# A helical minibinder against glycine cleavage system H protein

The starting design was a 70-residue minibinder with this sequence: SLARRVYREAQRPARKVLRALRDLGQFDADGVDVTEGILYRFLRRRISRPDEAQRIVDEVMAEVRAEQAR

Its target was glycine cleavage system H protein: MPNIRYTKDHEYIRPDPDGAVVGITDFAQSQLGDVVFVELPVIGAVLARGAEAAVVESVKAASGVNAPASGEVIEVNSALEEKPGLVNEDPNGSGWFFKLTLADPSELDALMDEEAYEAFIKTIA

Co-folded model of the target and the binder:
């Protein structure tokens, strides 16, 4: 069962057997508007927690996607290079950005769970 | 050189952004400005000199637009 976690910068991280999948939340994509370009990390890159791993460009804004936890990039969603609008259409599914190994799985304990994240975005909406 | 490599690497991003804007129905002058901005930021992550990054933006955009006009 995925134990999805969230950052205050609106990244999500969803553990799976091989590592963890990172993307941006539905709230984040709605704030960005139409995504037209994504720059993904290089497979094999070793990321420190909080390091900028990807870049998202929309018609009206640009944002970094920071690594929610430390680890090595083992997979990227290359479909975003051809269809960046998947980030808007299905942010939690086909709009995922990259997968990393978890160098320190305990880092996820400090992140918000779904209930905490929903409460958080209500305070800023 | 680094600039020549980065110039070649910038071609595909420029085309991808223009394709995405076309799919959204935004292939006017504003869409060109959006593409140039994105390309500039892409280049500045690789090139420290702003004037060199901007020159490459101008060259890439001119080539891509000429190809699309054919």
């Amino acid at each position: 069962m995925p134990n999805i976690r969230y950052t205050k910068d609106h990244e999500y991280i969803r553990p799976d057997p091989d590592g963890a999948v990172v993307g941006i939340t539905d709230f984040a994509q709605s704030q960005l508007g139409d995504v037209v370009f994504v720059e993904l990390p290089v497979i094999g890159a070793v990321l420190a927690r909080g390091a900028e791993a990807a870049v998202v460009e929309s018609v009206k804004a640009a944002s970094g996607v920071n690594a929610p936890a430390s680890g090595e990039v083992i997979e990227v969603n290359s479909a975003l290079e051809e269809k960046p609008g998947l980030v808007n259409e299905d942010p939690n599914g086909s709009g995922w950005f990259f997968k990393l190994t978890l160098a320190d799985p305990s880092e996820l304990d400090a992140l918000m769970d779904e209930e905490a994240y929903e409460a958080f975005i209500k305070t800023i909406a | 050189s680094l600039a020549r490599r980065v110039y070649r690497e910038a071609q595909r991003p420029a085309r991808k952004v223009l394709r995405a804007l076309r799919d959204l129905g935004q292939f006017d002058a504003d869409g060109v400005d959006v593409t140039e901005g994105i390309l500039y930021r892409f280049l500045r992550r690789r090139i420290s000199r702003p004037d060199e990054a901007q020159r490459i933006v101008d060259e890439v955009m001119a080539e891509v637009r000429a190809e699309q006009a054919r």

Binder helix 1 laid P13 and V17 against target F37, A20 and L21 against V36, and L24 against D34, while K16 formed a salt bridge with E82. From helix 2, I38 and F42 also met F37. Binder R41 paired with target E57, and R45 and R46 with E39.

Every structure and effect on binding described here was computed, not measured. Each mutant was compared with the parent sequence, meaning the best design up to that point.

## T35I

Predicted affinity fell with T35I in helix 2. Neither threonine nor isoleucine touched the target steadily, and binder V17 gained packing on target V36, so the contacts did not explain the loss. The swap was dropped.

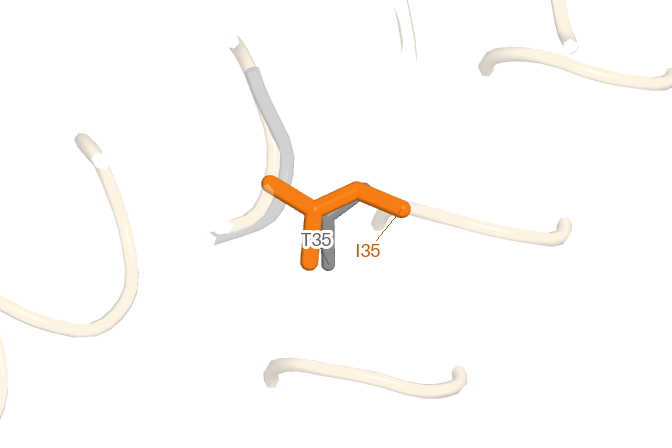
T35I, with the old side chain gray and the new one orange; target residues, blue in close-ups, are too distant to appear here. Each close-up shows one of several predicted models, with close polar atoms joined by dashes; the text counts only contacts that most of the models share.

## I38N

Swapping I38 in helix 2 for asparagine lowered predicted affinity sharply. Isoleucine had rested on target F37 and E57, whereas the mutant could not be placed reliably. A polar amide was probably a poor partner for the aromatic ring, and I38 stayed.

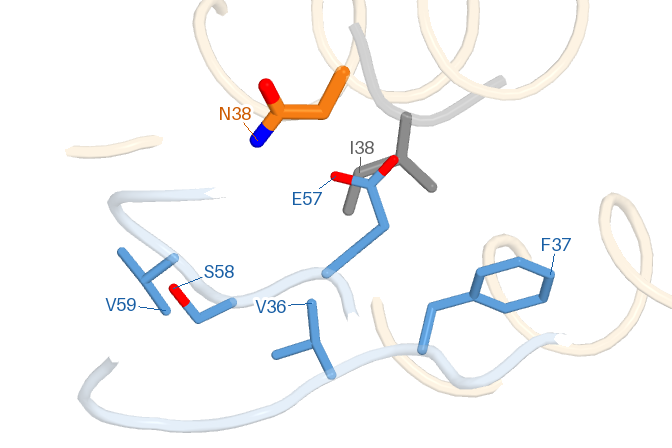
I38N overlaid on the parent pose, with target V36, F37, E57, S58 and V59.

## K16L/R46L

The K16L/R46L mutant suffered a large fall in predicted affinity and was discarded. The leucines removed the charges that had paired helix 1 with target E82 and helix 2 with E39, and no dependable binding arrangement emerged. Either swap, or both, could have been responsible.

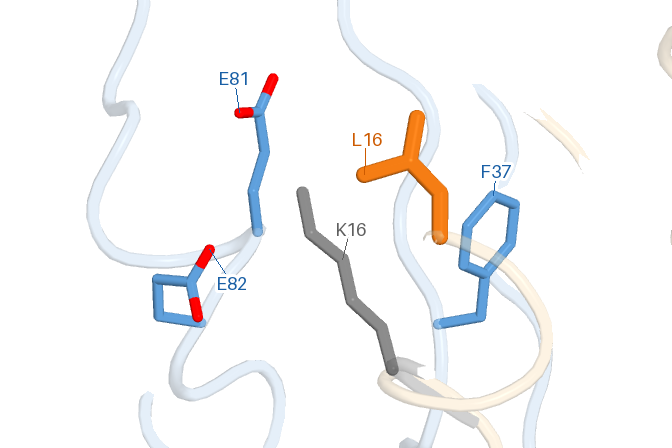
K16L overlaid on the parent pose, with target F37, E81 and E82.

## L24Q

L24Q, in helix 1, reduced predicted affinity. Leucine's packing on target D34 gave way to a hydrogen bond with the backbone of target V35, and binder Q26 gained one with D34. These bonds may not have repaid the cost of pulling polar groups from water. Leucine was retained.

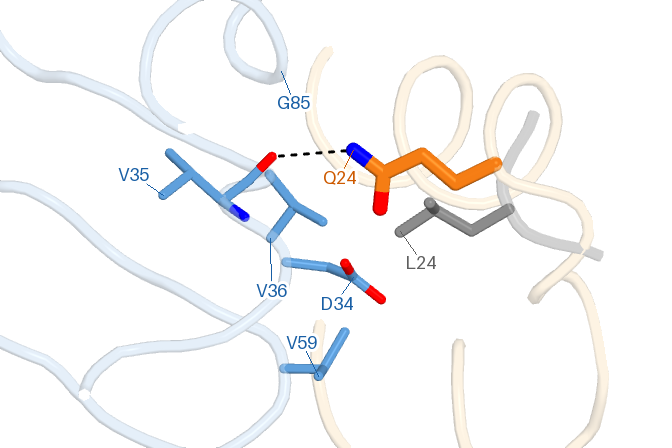
L24Q with target D34, V35, V36, V59 and G85.

## F42M

With F42M in helix 2, predicted affinity fell steeply. Phenylalanine had lain against target F37 and E39; with methionine, the binder's placement became uncertain. A flexible hydrophobic chain apparently could not replace the broad, flat ring, which was kept.

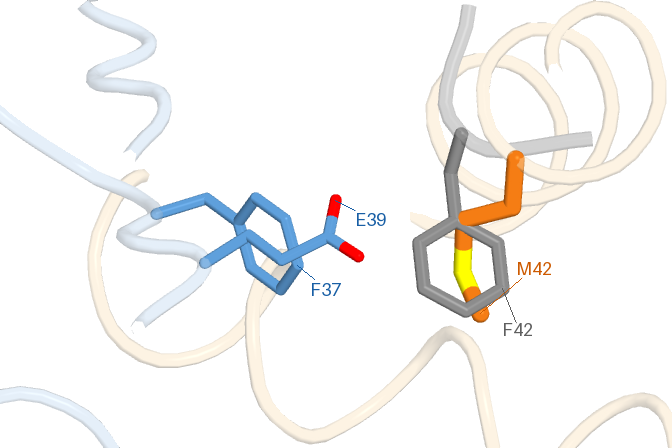
F42M overlaid on the parent pose, with target F37 and E39.

## R45H

R45H, also in helix 2, cost a great deal of predicted affinity and was rejected. Arginine had formed a salt bridge with target E39 and leaned on V55, but the mutant gave no trustworthy complex. Histidine, shorter and mostly neutral, probably lacked the reach and charge.

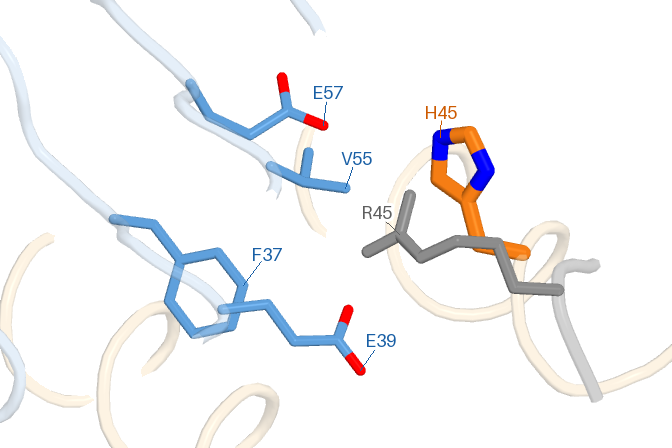
R45H overlaid on the parent pose, with target F37, E39, V55 and E57.

## I38T

Threonine at binder position 38 sent predicted affinity far below that of the parent sequence, which stood. No reliable placement remained. Threonine branches like isoleucine but is smaller and polar, so this result, like I38N, suggested a need for hydrophobic bulk beside target F37.

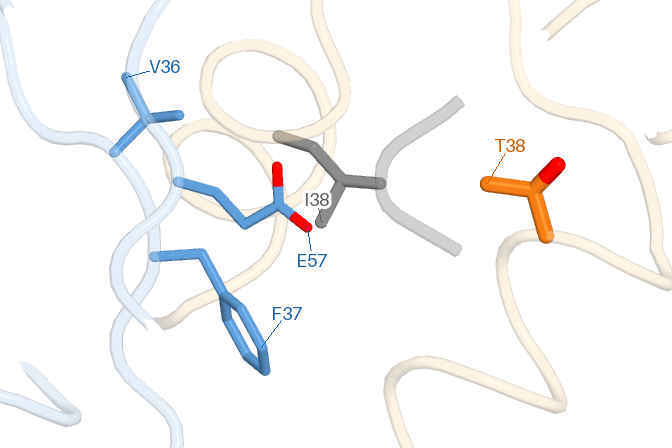
I38T overlaid on the parent pose, with target V36, F37 and E57.

## Q26R

The loop swap Q26R left predicted affinity essentially unchanged. Glutamine had only grazed target D34 and V59, while the longer arginine settled against V59. This contact seemed to add little, and the swap was not adopted.

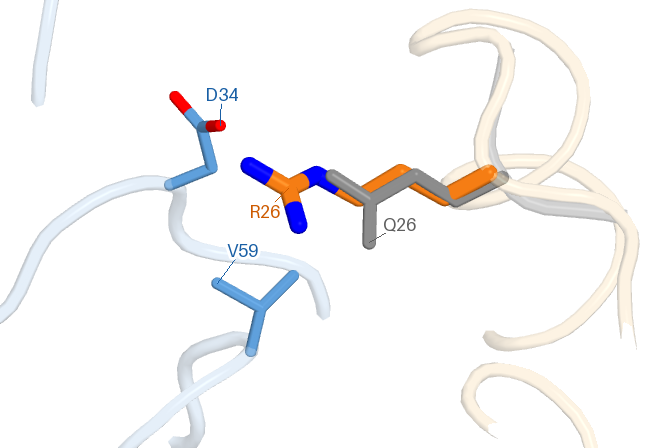
Q26R with target D34 and V59.

## K16R/E59V

Predicted affinity dropped heavily for K16R/E59V, and neither swap was kept. Binder K16 had paired with target E82, while E59 in helix 3 had no stable target partner. The mutant's placement was too uncertain to interpret. Valine might have disturbed helix 3, but the swaps were not separated here.

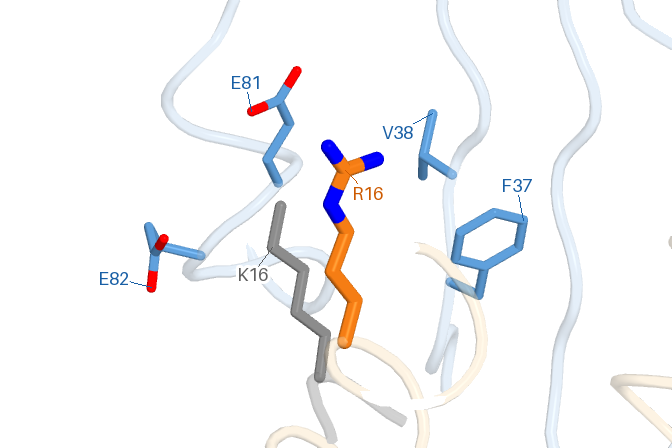
K16R with target F37, V38, E81 and E82.

## A20I

A20I in helix 1 brought a steep fall in predicted affinity. Alanine had sat against target V36, and isoleucine left no convincing binding arrangement. The space was probably too tight for a large, branched side chain, so alanine stayed.

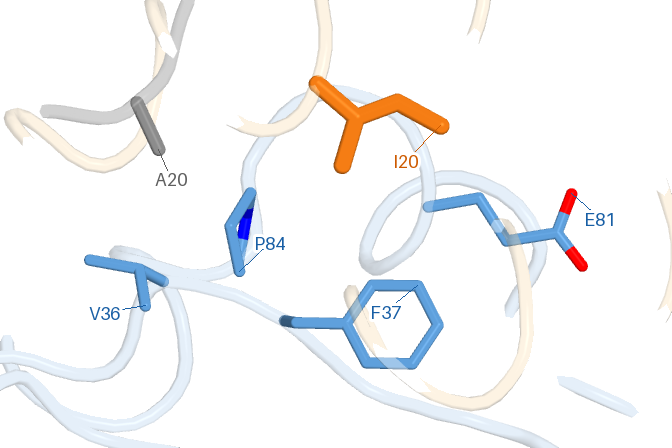
A20I overlaid on the parent pose, with target V36, F37, E81 and P84.

## R46Y

Replacing binder R46 with tyrosine greatly reduced predicted affinity. Neutral tyrosine could not reproduce the salt bridge to target E39, and the complex became ill-defined. This pointed to a need for positive charge here, and arginine remained.

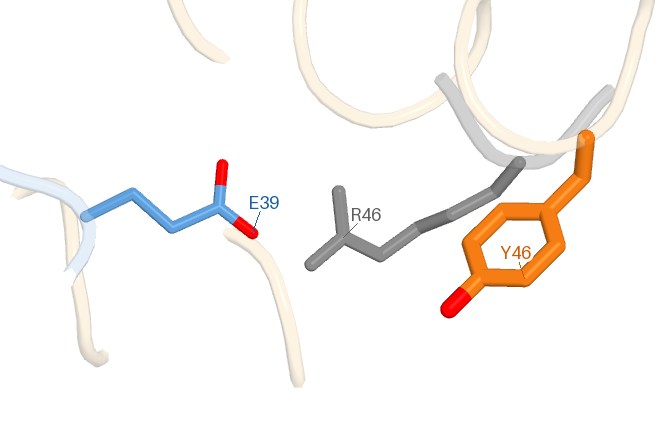
R46Y overlaid on the parent pose, with target E39.

## P13V

Predicted affinity rose with P13V in helix 1. Valine packed against target F37 as proline had, while binder K16 lost its bridge to E82. Valine may have fitted the ring better, or steadied the helix by restoring the backbone NH that proline lacks. This mutant became the parent sequence.

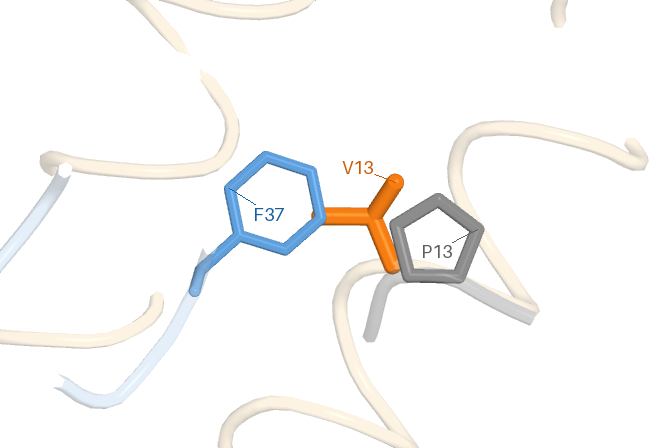
P13V with target F37.

## V13I/R46L

Together, V13I/R46L lowered predicted affinity sharply and were set aside. Binder I13 still met target F37, but L46 lost hold of E39. Binder I38 and F42 came away from F37, and F42 from E39 too. New links from binder K16 to target E82 and the E81 backbone evidently did not compensate. R46Y made the lost charge a likely cause, though V13I may have contributed.

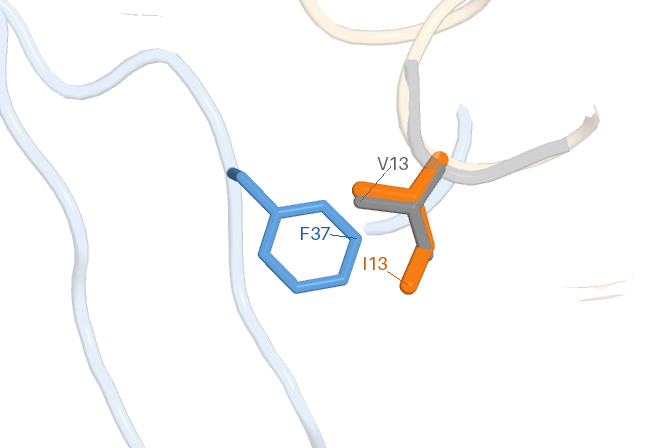
V13I with target F37.

## K16R/L18I

The helix 1 pair K16R/L18I raised predicted affinity and joined P13V in the parent sequence. Binder K16, by then bridged to target E81, gave way to an arginine packed against that residue. Position 18 made no lasting target contact before or after, and binder Q26 gained a hydrogen bond to target D34. Neither swap could be credited alone, but arginine was evidently acceptable in this background.

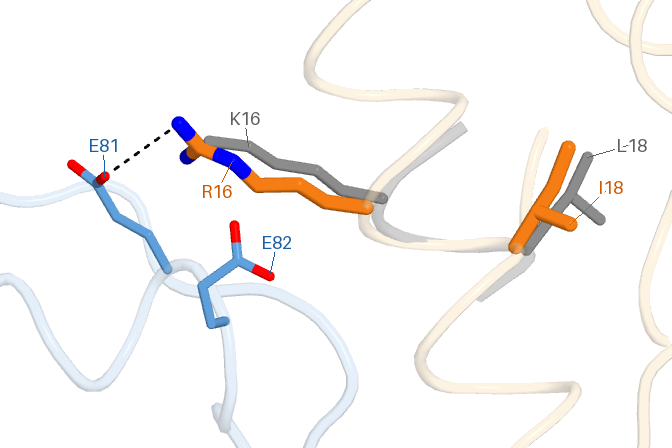
K16R/L18I with target E81 and E82.

## R16L/L24I

Predicted affinity held roughly level with R16L/L24I, so the parent sequence stood. Packing at binder position 16 shifted from target E81 to E82, and I24 met D34 as leucine had. Binder R12 gained a salt bridge with E81, perhaps covering for the missing arginine.

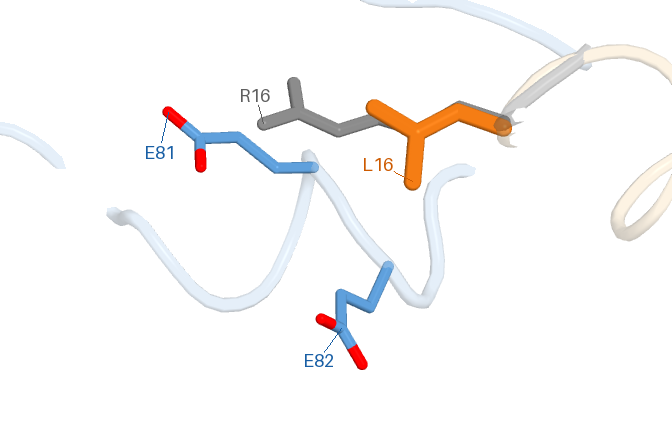
R16L with target E81 and E82.

## R16L

R16L alone made little difference to predicted affinity and was not kept. Where arginine had rested on target E81, leucine merely brushed V36, E81 and E82, and binder R12 again paired with E81. This tolerance suggested that R46L had been the main problem in K16L/R46L, although the backgrounds differed.

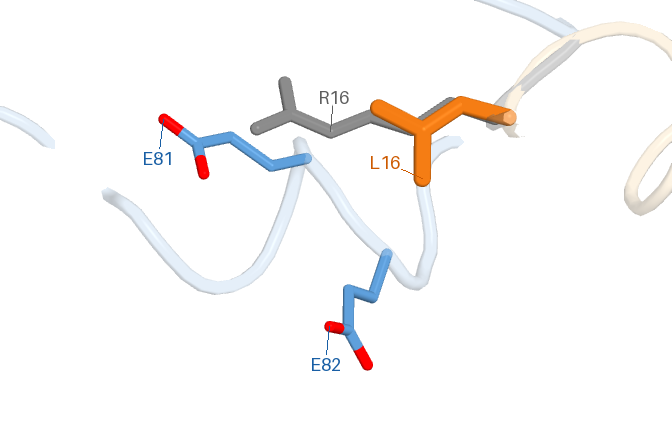
R16L beside target E81 and E82.

## I38F/R46H

A large fall in predicted affinity followed I38F/R46H, which was discarded. Binder F38 touched target V36 and E57 instead of F37 and E57, and H46 offered E39 a hydrogen bond in place of a salt bridge. Altered packing, lost charge or both could have mattered.

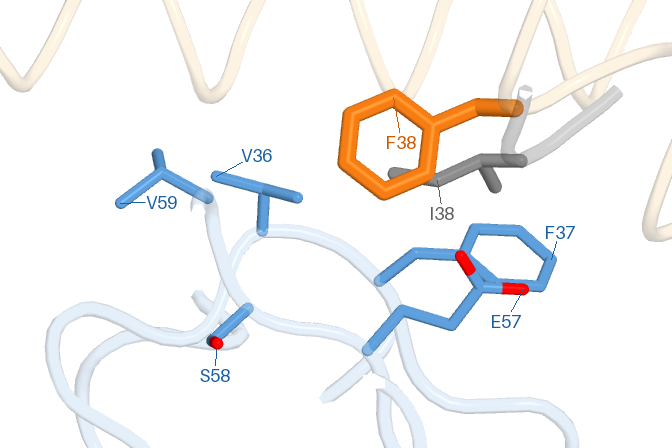
I38F with target V36, F37, E57, S58 and V59.

## T35I

In the parent sequence carrying P13V/K16R/L18I, T35I increased predicted affinity and was kept. Binder position 35 still had no consistent target contact. Binder V17 again gained packing on target V36, while Q26 lost its hydrogen bond to D34. The contacts did not explain the reversal, but the swap's effect clearly depended on its background.

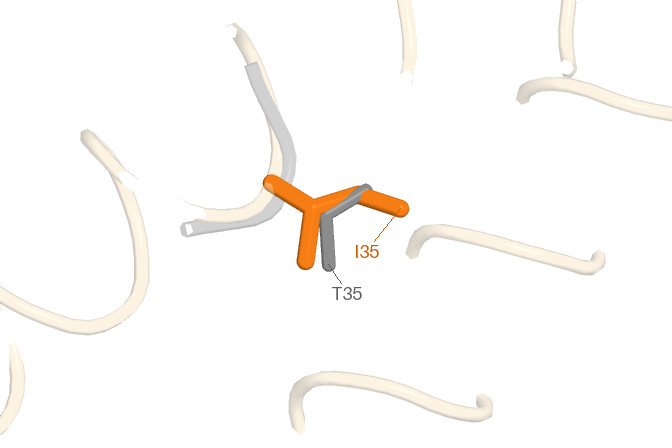
T35I, with no target residue close enough to be drawn.

## The resulting design and what the target favored

The best design carried P13V/K16R/L18I/T35I: SLARRVYREAQRVARRVIRALRDLGQFDADGVDVIEGILYRFLRRRISRPDEAQRIVDEVMAEVRAEQAR

Its predicted affinity was far above that of the start, and its interface was modelled with confidence. Binder R16 packed against target F37 and E81 and hydrogen-bonded to the backbones of V38 and E81. Binder V17 spanned target V36 and F37, and binder V34 rested on V59.

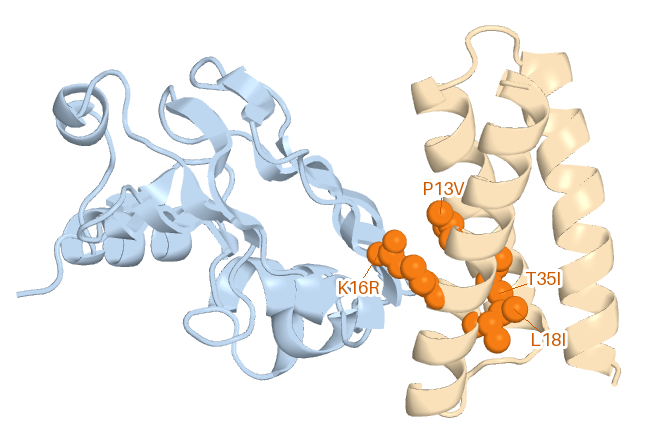
The final complex, with the target pale blue, the binder pale orange and side chains that differ from the start as orange spheres.

The predictions favored a close hydrophobic fit over target V36 and F37, supplied by valine at binder position 13, small alanine at 20, isoleucine at 38 and an aromatic ring at 42. Binder V17 and L21 shared this surface but were never varied. Beside it, the predictions favored long, positive side chains at 45 and 46 for target E39, while the untested R41 paired with E57. Position 16 accepted arginine or leucine, and position 24 did better with leucine than glutamine.

The changes to avoid, by these predictions, were polarity at 38, bulk at 20, loss of the ring at 42 and loss of charge at 45 or 46. Swaps without direct target contact, such as T35I, were worth revisiting once the surrounding sequence had changed.